Scientist: This site on an Actinomycetes oxidized purine nucleoside triphosphate hydrolase mixes greasy side chains with acidic ones. How does a nanobody satisfy both?

The target is MTFTPVSLCLLTRTAADGRREVLLGRKKRGFGVGKVVGPGGHVESGESAAEAAARETTEETGLAVAVGDLRAAANVTFRFPAKPAWDMRVAVFTGERFAGEARETEELAPRWYPVDALPIDEMWSDNRLWLPQVLEGRRLDAAFVFAEDGETVAESHVAIVAEDWAE

The starting nanobody is EVQLVESGGGLVQPGGSLRLSCAASGRTFSAAMIGWFRQAPGQEREFVALIAPDGKEKDYSDSAKGRFTISRDNAKNTVYLQMNSLKPEDTGVYFCAAIYNIRYGNDYWGQGTQVTVSS

Modelled complex:
Amino acid sequence: MTFTPVSLCLLTRTAADGRREVLLGRKKRGFGVGKVVGPGGHVESGESAAEAAARETTEETGLAVAVGDLRAAANVTFRFPAKPAWDMRVAVFTGERFAGEARETEELAPRWYPVDALPIDEMWSDNRLWLPQVLEGRRLDAAFVFAEDGETVAESHVAIVAEDWAE
Amino acid sequence: EVQLVESGGGLVQPGGSLRLSCAASGRTFSAAMIGWFRQAPGQEREFVALIAPDGKEKDYSDSAKGRFTISRDNAKNTVYLQMNSLKPEDTGVYFCAAIYNIRYGNDYWGQGTQVTVSS
């Protein structure tokens, strides 16, 4: 079985006090209930990764995001040797332009978090190894191999892409 | 945009068996992992079993191991949960869910079928 194609959308803004914030949310259902994640999900047949990122953001938070306002920031591969059906490749996008107000949905309870005070202990364990760098504007490729529990990182590879990554 | 309908629940005596079905309509059932979850009154929904899209990998909660068997028939867009040696603590509403990945996005849930294990 190959990797499930997944998209992740990391919207940022500058708060009134000048701090940069990222939109994340507490997952309300499923295997990852209680974890803080960004909006995202499965890339459907006939859909680009950027289109999936925009669609999932609207479905989960209510915010409208145009595909042209998203930038590719990372490709992150997750492998689960004990459960290969869980393997996924995540196309990570960032964006600063959006319309509307984030609202809670059945799947996600969105919240703006300061990028310099991410809720790392409430997120999946790999996020500390790549998410802050993406939010600093780095472009990267990463690969993680998880232990049998599906949560502990057993191997990690993070490669910061030169400024010429996807352009 | 997948709809899931569970069936096969009912009242059964301890030690008995039930077979639950989860029928899917809509898109891409064969691309999803399908899981069974259950919820007793006043409790959170808990994991019971999961089956990979191709049916080859299966995972069970500790309480289900050895008693329950999950299977799927992708030609019929259906997943089954065979429950044997049922106990009163298995009582609850059983939901199936279509799960495309374990981390991100919406899962799709059925409305549930009641299982009651009682003398």

Colleague: Mostly through CDR3. Numbering runs sequentially along each chain, and the residues being changed are the binder's, their partners the target's. Structures and binding outcomes here are all computed, not measured.

Scientist: Take K58I+N106S. In CDR2, K58 has no stable partner, while N106 in CDR3 rests on the target's E107. Which way does this push predicted binding?

Colleague: Predicted binding stays about level, so the template stands. S106 adds a hydrogen bond to E107 without evident benefit, and I58 finds no partner either.

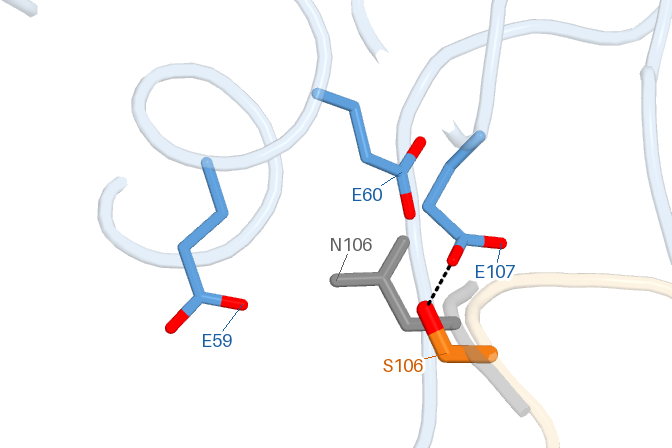
N106S near the target's E59, E60 and E107, with the old side chain gray, the new orange and the target blue. Dashes in these pictures mark polar contacts in a single prediction; a bond that most other predictions lack is treated as absent in the text.

Scientist: Does Y100I+I102L+R103W+D107M weaken modelled binding? Y100 lies against H42, and I102 against F31, F80 and W86. R103 contacts F78, M88 and W124 and pairs with D126, while D107 grazes R29, G30 and E107.

Colleague: Yes, greatly, in the prediction. No reliable pose emerges. Tryptophan cannot replace arginine's salt bridge, which may contribute.

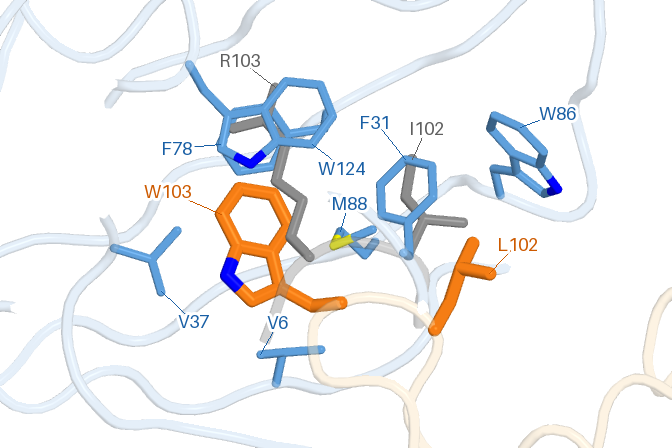
R103W and I102L among the target's F31, F78, W86, M88 and W124.

Scientist: Is P53R+I99F+Y100G+N101V expected to be a stronger binder? P53 brushes A85, I99 meets F31, Y100 meets H42, and N101 touches V6 and M88.

Colleague: No, it is predicted to be far weaker, with no dependable placement. Glycine might loosen the loop, but the changes cannot be separated.

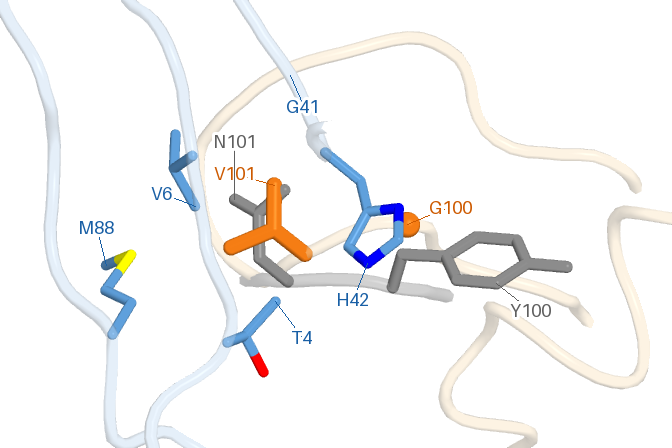
N101V and Y100G beside the target's V6, H42 and M88.

Scientist: Where does A52K+R103G+N106H+D107S send computed binding? A52 skims A85, R103 bridges to D126, N106 leans on E107, and D107 has only glancing contacts.

Colleague: Sharply downward in the model, which cannot settle on a pose. Glycine removes both arginine's charge and its packing, a plausible cause.

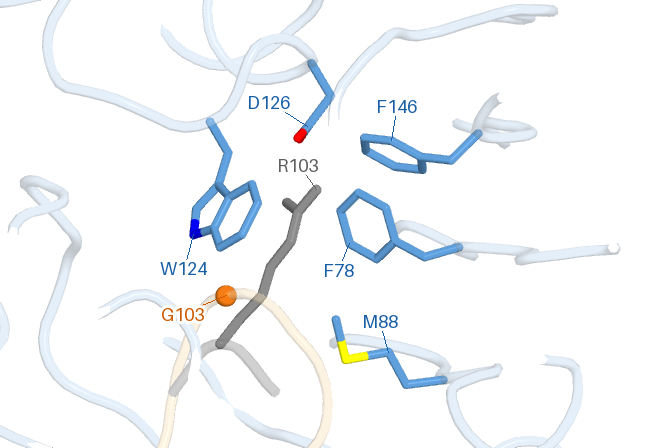
R103G by the target's F78, M88, W124 and D126.

Scientist: Is I102T+Y104F+G105Y+N106G predicted to be a weaker binder? I102 sits among aromatics, and Y104 contacts V6, L8, V37, G40, M88 and V90. G105 hydrogen-bonds to G40, backbone to backbone, and N106 touches E107.

Colleague: Yes, the mutant is modelled as much weaker, and its position is uncertain. Tyrosine may not fit where glycine approaches so closely, and threonine makes a greasy contact more polar.

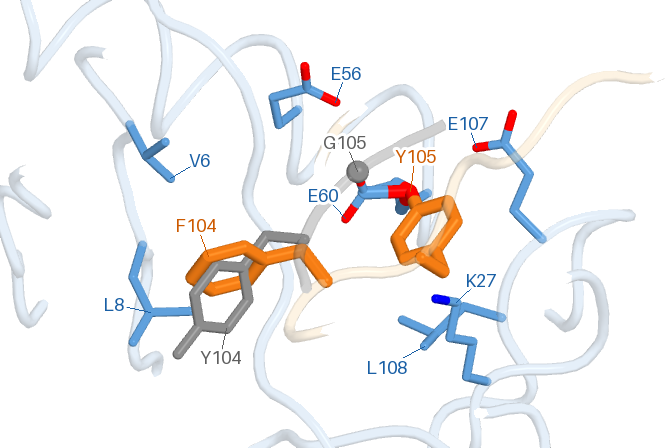
Y104F and G105Y near the target's V6, L8, K27 and E60.

Scientist: Is E57Y+D59E+Y100S+Y104I stronger in the prediction? E57 touches P84 and hydrogen-bonds to A85's backbone, D59 pairs with K83, Y100 meets H42, and Y104 fills the hydrophobic pocket around V6 and L8.

Colleague: No, it is modelled as far weaker, without a trustworthy pose. Losing both CDR3 rings could cost packing, though the CDR2 changes may matter too.

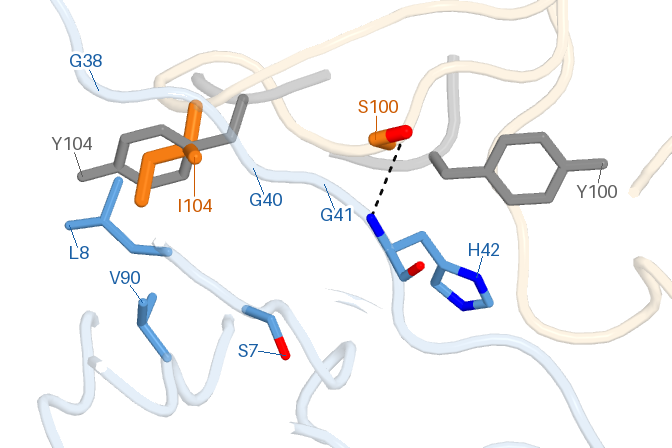
Y104I and Y100S around the target's L8, G40, H42 and V90.

Scientist: In which direction does Y100F+N101K move modelled binding? Y100 rests on H42, and N101 on V6 and M88.

Colleague: The prediction falls steeply, leaving no credible pose. A lysine charge beside hydrophobic residues is the likelier culprit, but the missing hydroxyl isn't cleared.

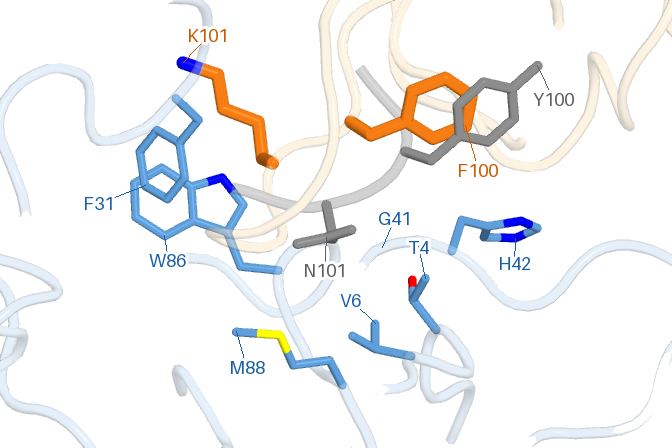
N101K and Y100F near the target's V6, H42 and M88.

Scientist: Is Y100H+D107T expected to make a weaker binder? Y100 contacts H42, and D107 just reaches R29, G30 and E107.

Colleague: No, a stronger one is predicted, and it becomes the template. H100 keeps H42, and T107 brushes E107. The binder's framework W109 gains R29 and G30, while its Y104 loses V90. Removing an acid near the target's E107 may ease repulsion.

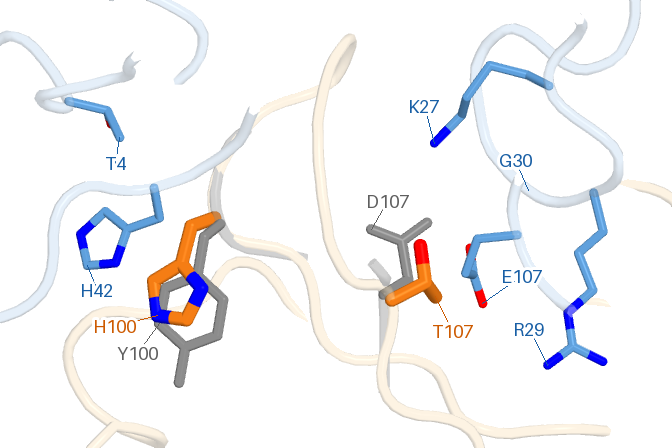
D107T and Y100H with the target's R29, G30, H42 and E107.

Scientist: Is E57Q+T107Y modelled as stronger than that? E57 touches P84 and A85, bonding to the latter's backbone, and T107 hardly meets E107.

Colleague: Yes, predicted binding improves, and both changes carry forward. Q57 keeps the hydrogen bond and trades P84 for K83. Y107 lies on G30 and bonds to F31's backbone. That may outweigh the binder's L50 and I99 leaving F31, and its G105 losing a bond to E60.

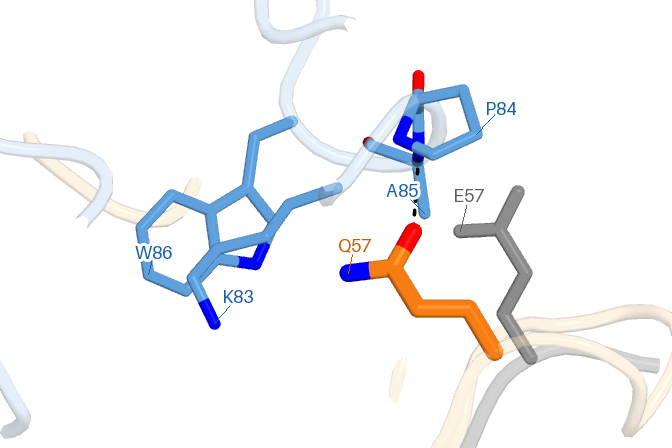
E57Q beside the target's K83, P84, A85 and W86.

Scientist: Which way does D59A+Y104W take predicted binding? D59 pairs with K83, and Y104 contacts V6, L8, V37 and M88.

Colleague: Far down, as computed, so the template stays. W104 additionally reaches G40, F78 and V90, but A59 has no partner. The lost salt bridge may dominate, or the larger ring may fit awkwardly.

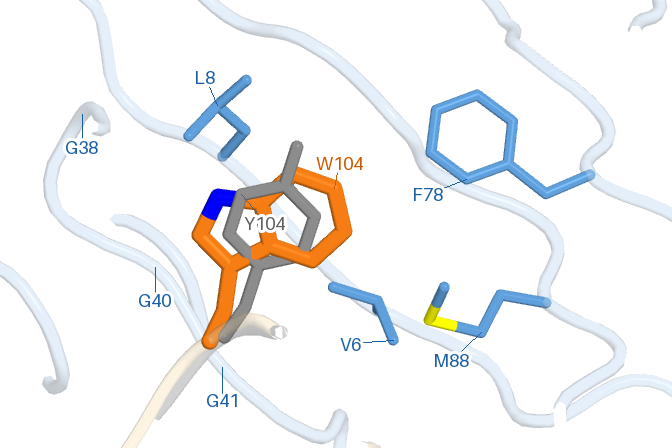
Y104W among the target's V6, L8, G40, F78 and M88.

Scientist: Does K56S+H100L+N101T+Y107D weaken computed binding? K56 has no lasting contact, H100 meets H42, N101 touches V6 and M88, and Y107 holds G30 and F31.

Colleague: Yes, the predicted loss is large. S56 stays unengaged and L100 keeps H42, but T101 loses M88. D107 puts an acid near the target's E107, probably repelling it, and the binder's W109 loses its bond to that glutamate.

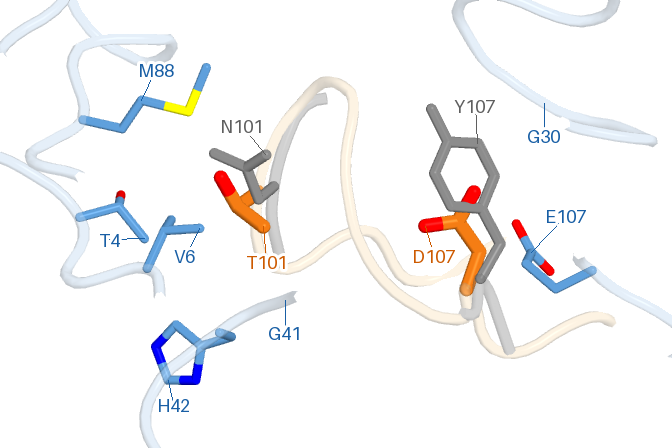
N101T and Y107D near the target's V6, G30, M88 and E107.

Scientist: Is L50T+D59I+Y104S+Y108F predicted to be a stronger binder? L50 touches W86, D59 pairs with K83, Y104 occupies its pocket, and Y108 has no regular partner.

Colleague: No, it is expected to be much weaker. T50 and F108 make no stable contacts, I59 meets K83 and W86 without a charge, and S104 scarcely reaches V6, G40 and G41. The emptied pocket and broken salt bridge probably both hurt.

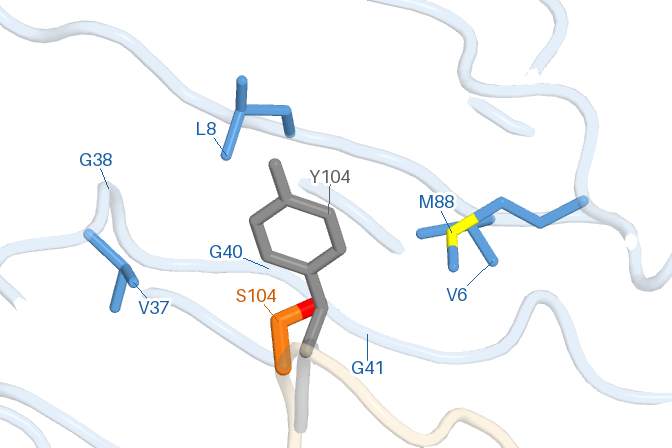
Y104S among the target's V6, L8, V37, G40 and M88.

Scientist: Where does D59Y+N106H push modelled binding? The old residues engage K83 and E107, respectively.

Colleague: Downward in the prediction, leaving the template in place. Y59 and H106 still touch those partners, but the salt bridge is gone, which may explain it. The binder's Q57 also shifts from K83 and A85 to P84.

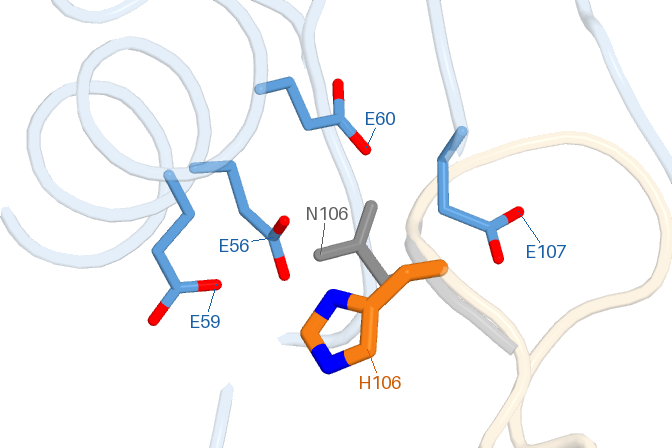
N106H facing the target's E56, E59, E60 and E107.

Scientist: Is M33F+H100R+N106L+Y107T expected to be weaker? M33 in CDR1 touches W86, H100 meets H42, N106 meets E107, and Y107 holds G30 and F31.

Colleague: No, it is predicted to be stronger and becomes the template. F33 covers A85 and W86, R100 hydrogen-bonds to H42 and pairs with E44, and L106 lies against E60 and E107. T107 gives up tyrosine's contacts, while the binder's L50 and I99 regain F31. The new salt bridge and wider packing plausibly help, though no change is isolated.

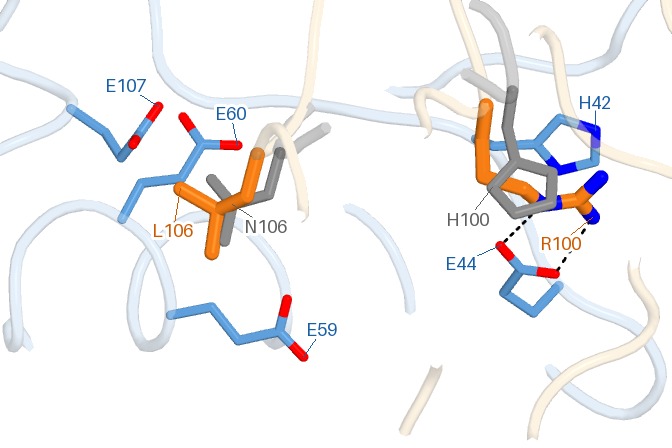
N106L and H100R by the target's H42, E44, E60 and E107.

Scientist: Is I99L+N101Y+I102V+R103G predicted to be stronger? I99 touches F31, N101 touches M88, and I102 contacts both plus W86. R103 lies along F78, M88 and W124 and pairs with D126.

Colleague: No, far weaker in the model, with no convincing pose. Losing arginine's anchor is again a suspect, alongside possible crowding by tyrosine.

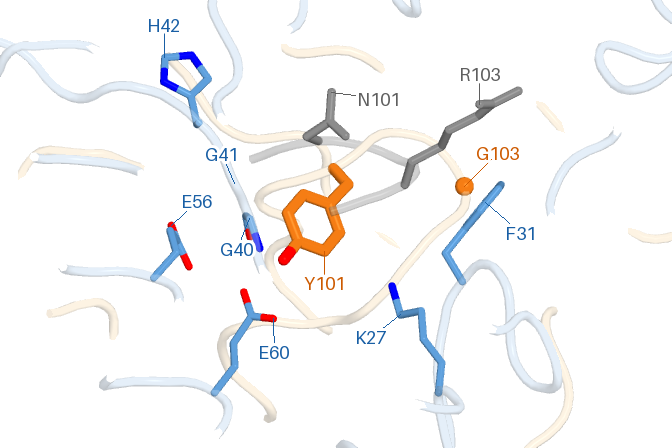
R103G and N101Y overlaid on the template's pose, with the target's F31, G40 and H42.

Scientist: Which design comes out best?

Colleague: The one carrying M33F+E57Q+Y100R+N106L+D107T relative to the start. Its predicted binding is far better, and its interface is confidently modelled.

Its sequence is EVQLVESGGGLVQPGGSLRLSCAASGRTFSAAFIGWFRQAPGQEREFVALIAPDGKQKDYSDSAKGRFTISRDNAKNTVYLQMNSLKPEDTGVYFCAAIRNIRYGLTYWGQGTQVTVSS

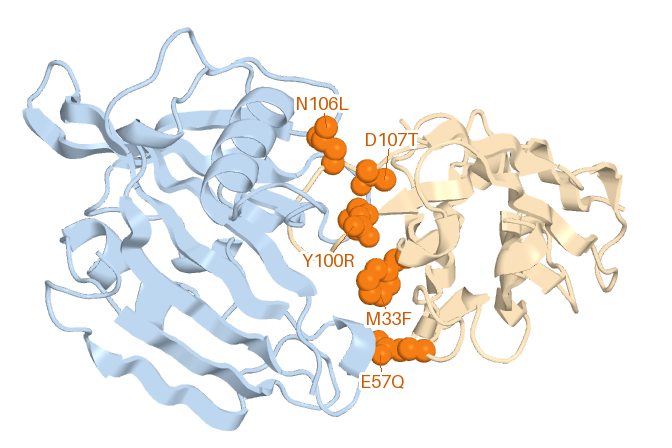
The final complex, with the target pale blue, the binder pale orange and changed side chains as orange spheres.

Scientist: So what does this target want?

Colleague: The predictions favor a hydrophobic CDR3 core flanked by matched charges. On the binder, that means isoleucines at 99 and 102 against the target's F31, a compact asparagine at 101 by M88, tyrosine at 104 in the pocket, and glycine at 105 against G40. Arginines at 100 and 103 pair with the target's E44 and D126, and aspartate at 59 with its K83. Phenylalanine at 33, glutamine at 57 and leucine at 106 suit the edges.

They disfavor an acid at 107, losing the charge at 59 or 103, and resizing 104. Since these changes come in groups, each preference is an inference, and extra contacts alone don't ensure better predicted binding.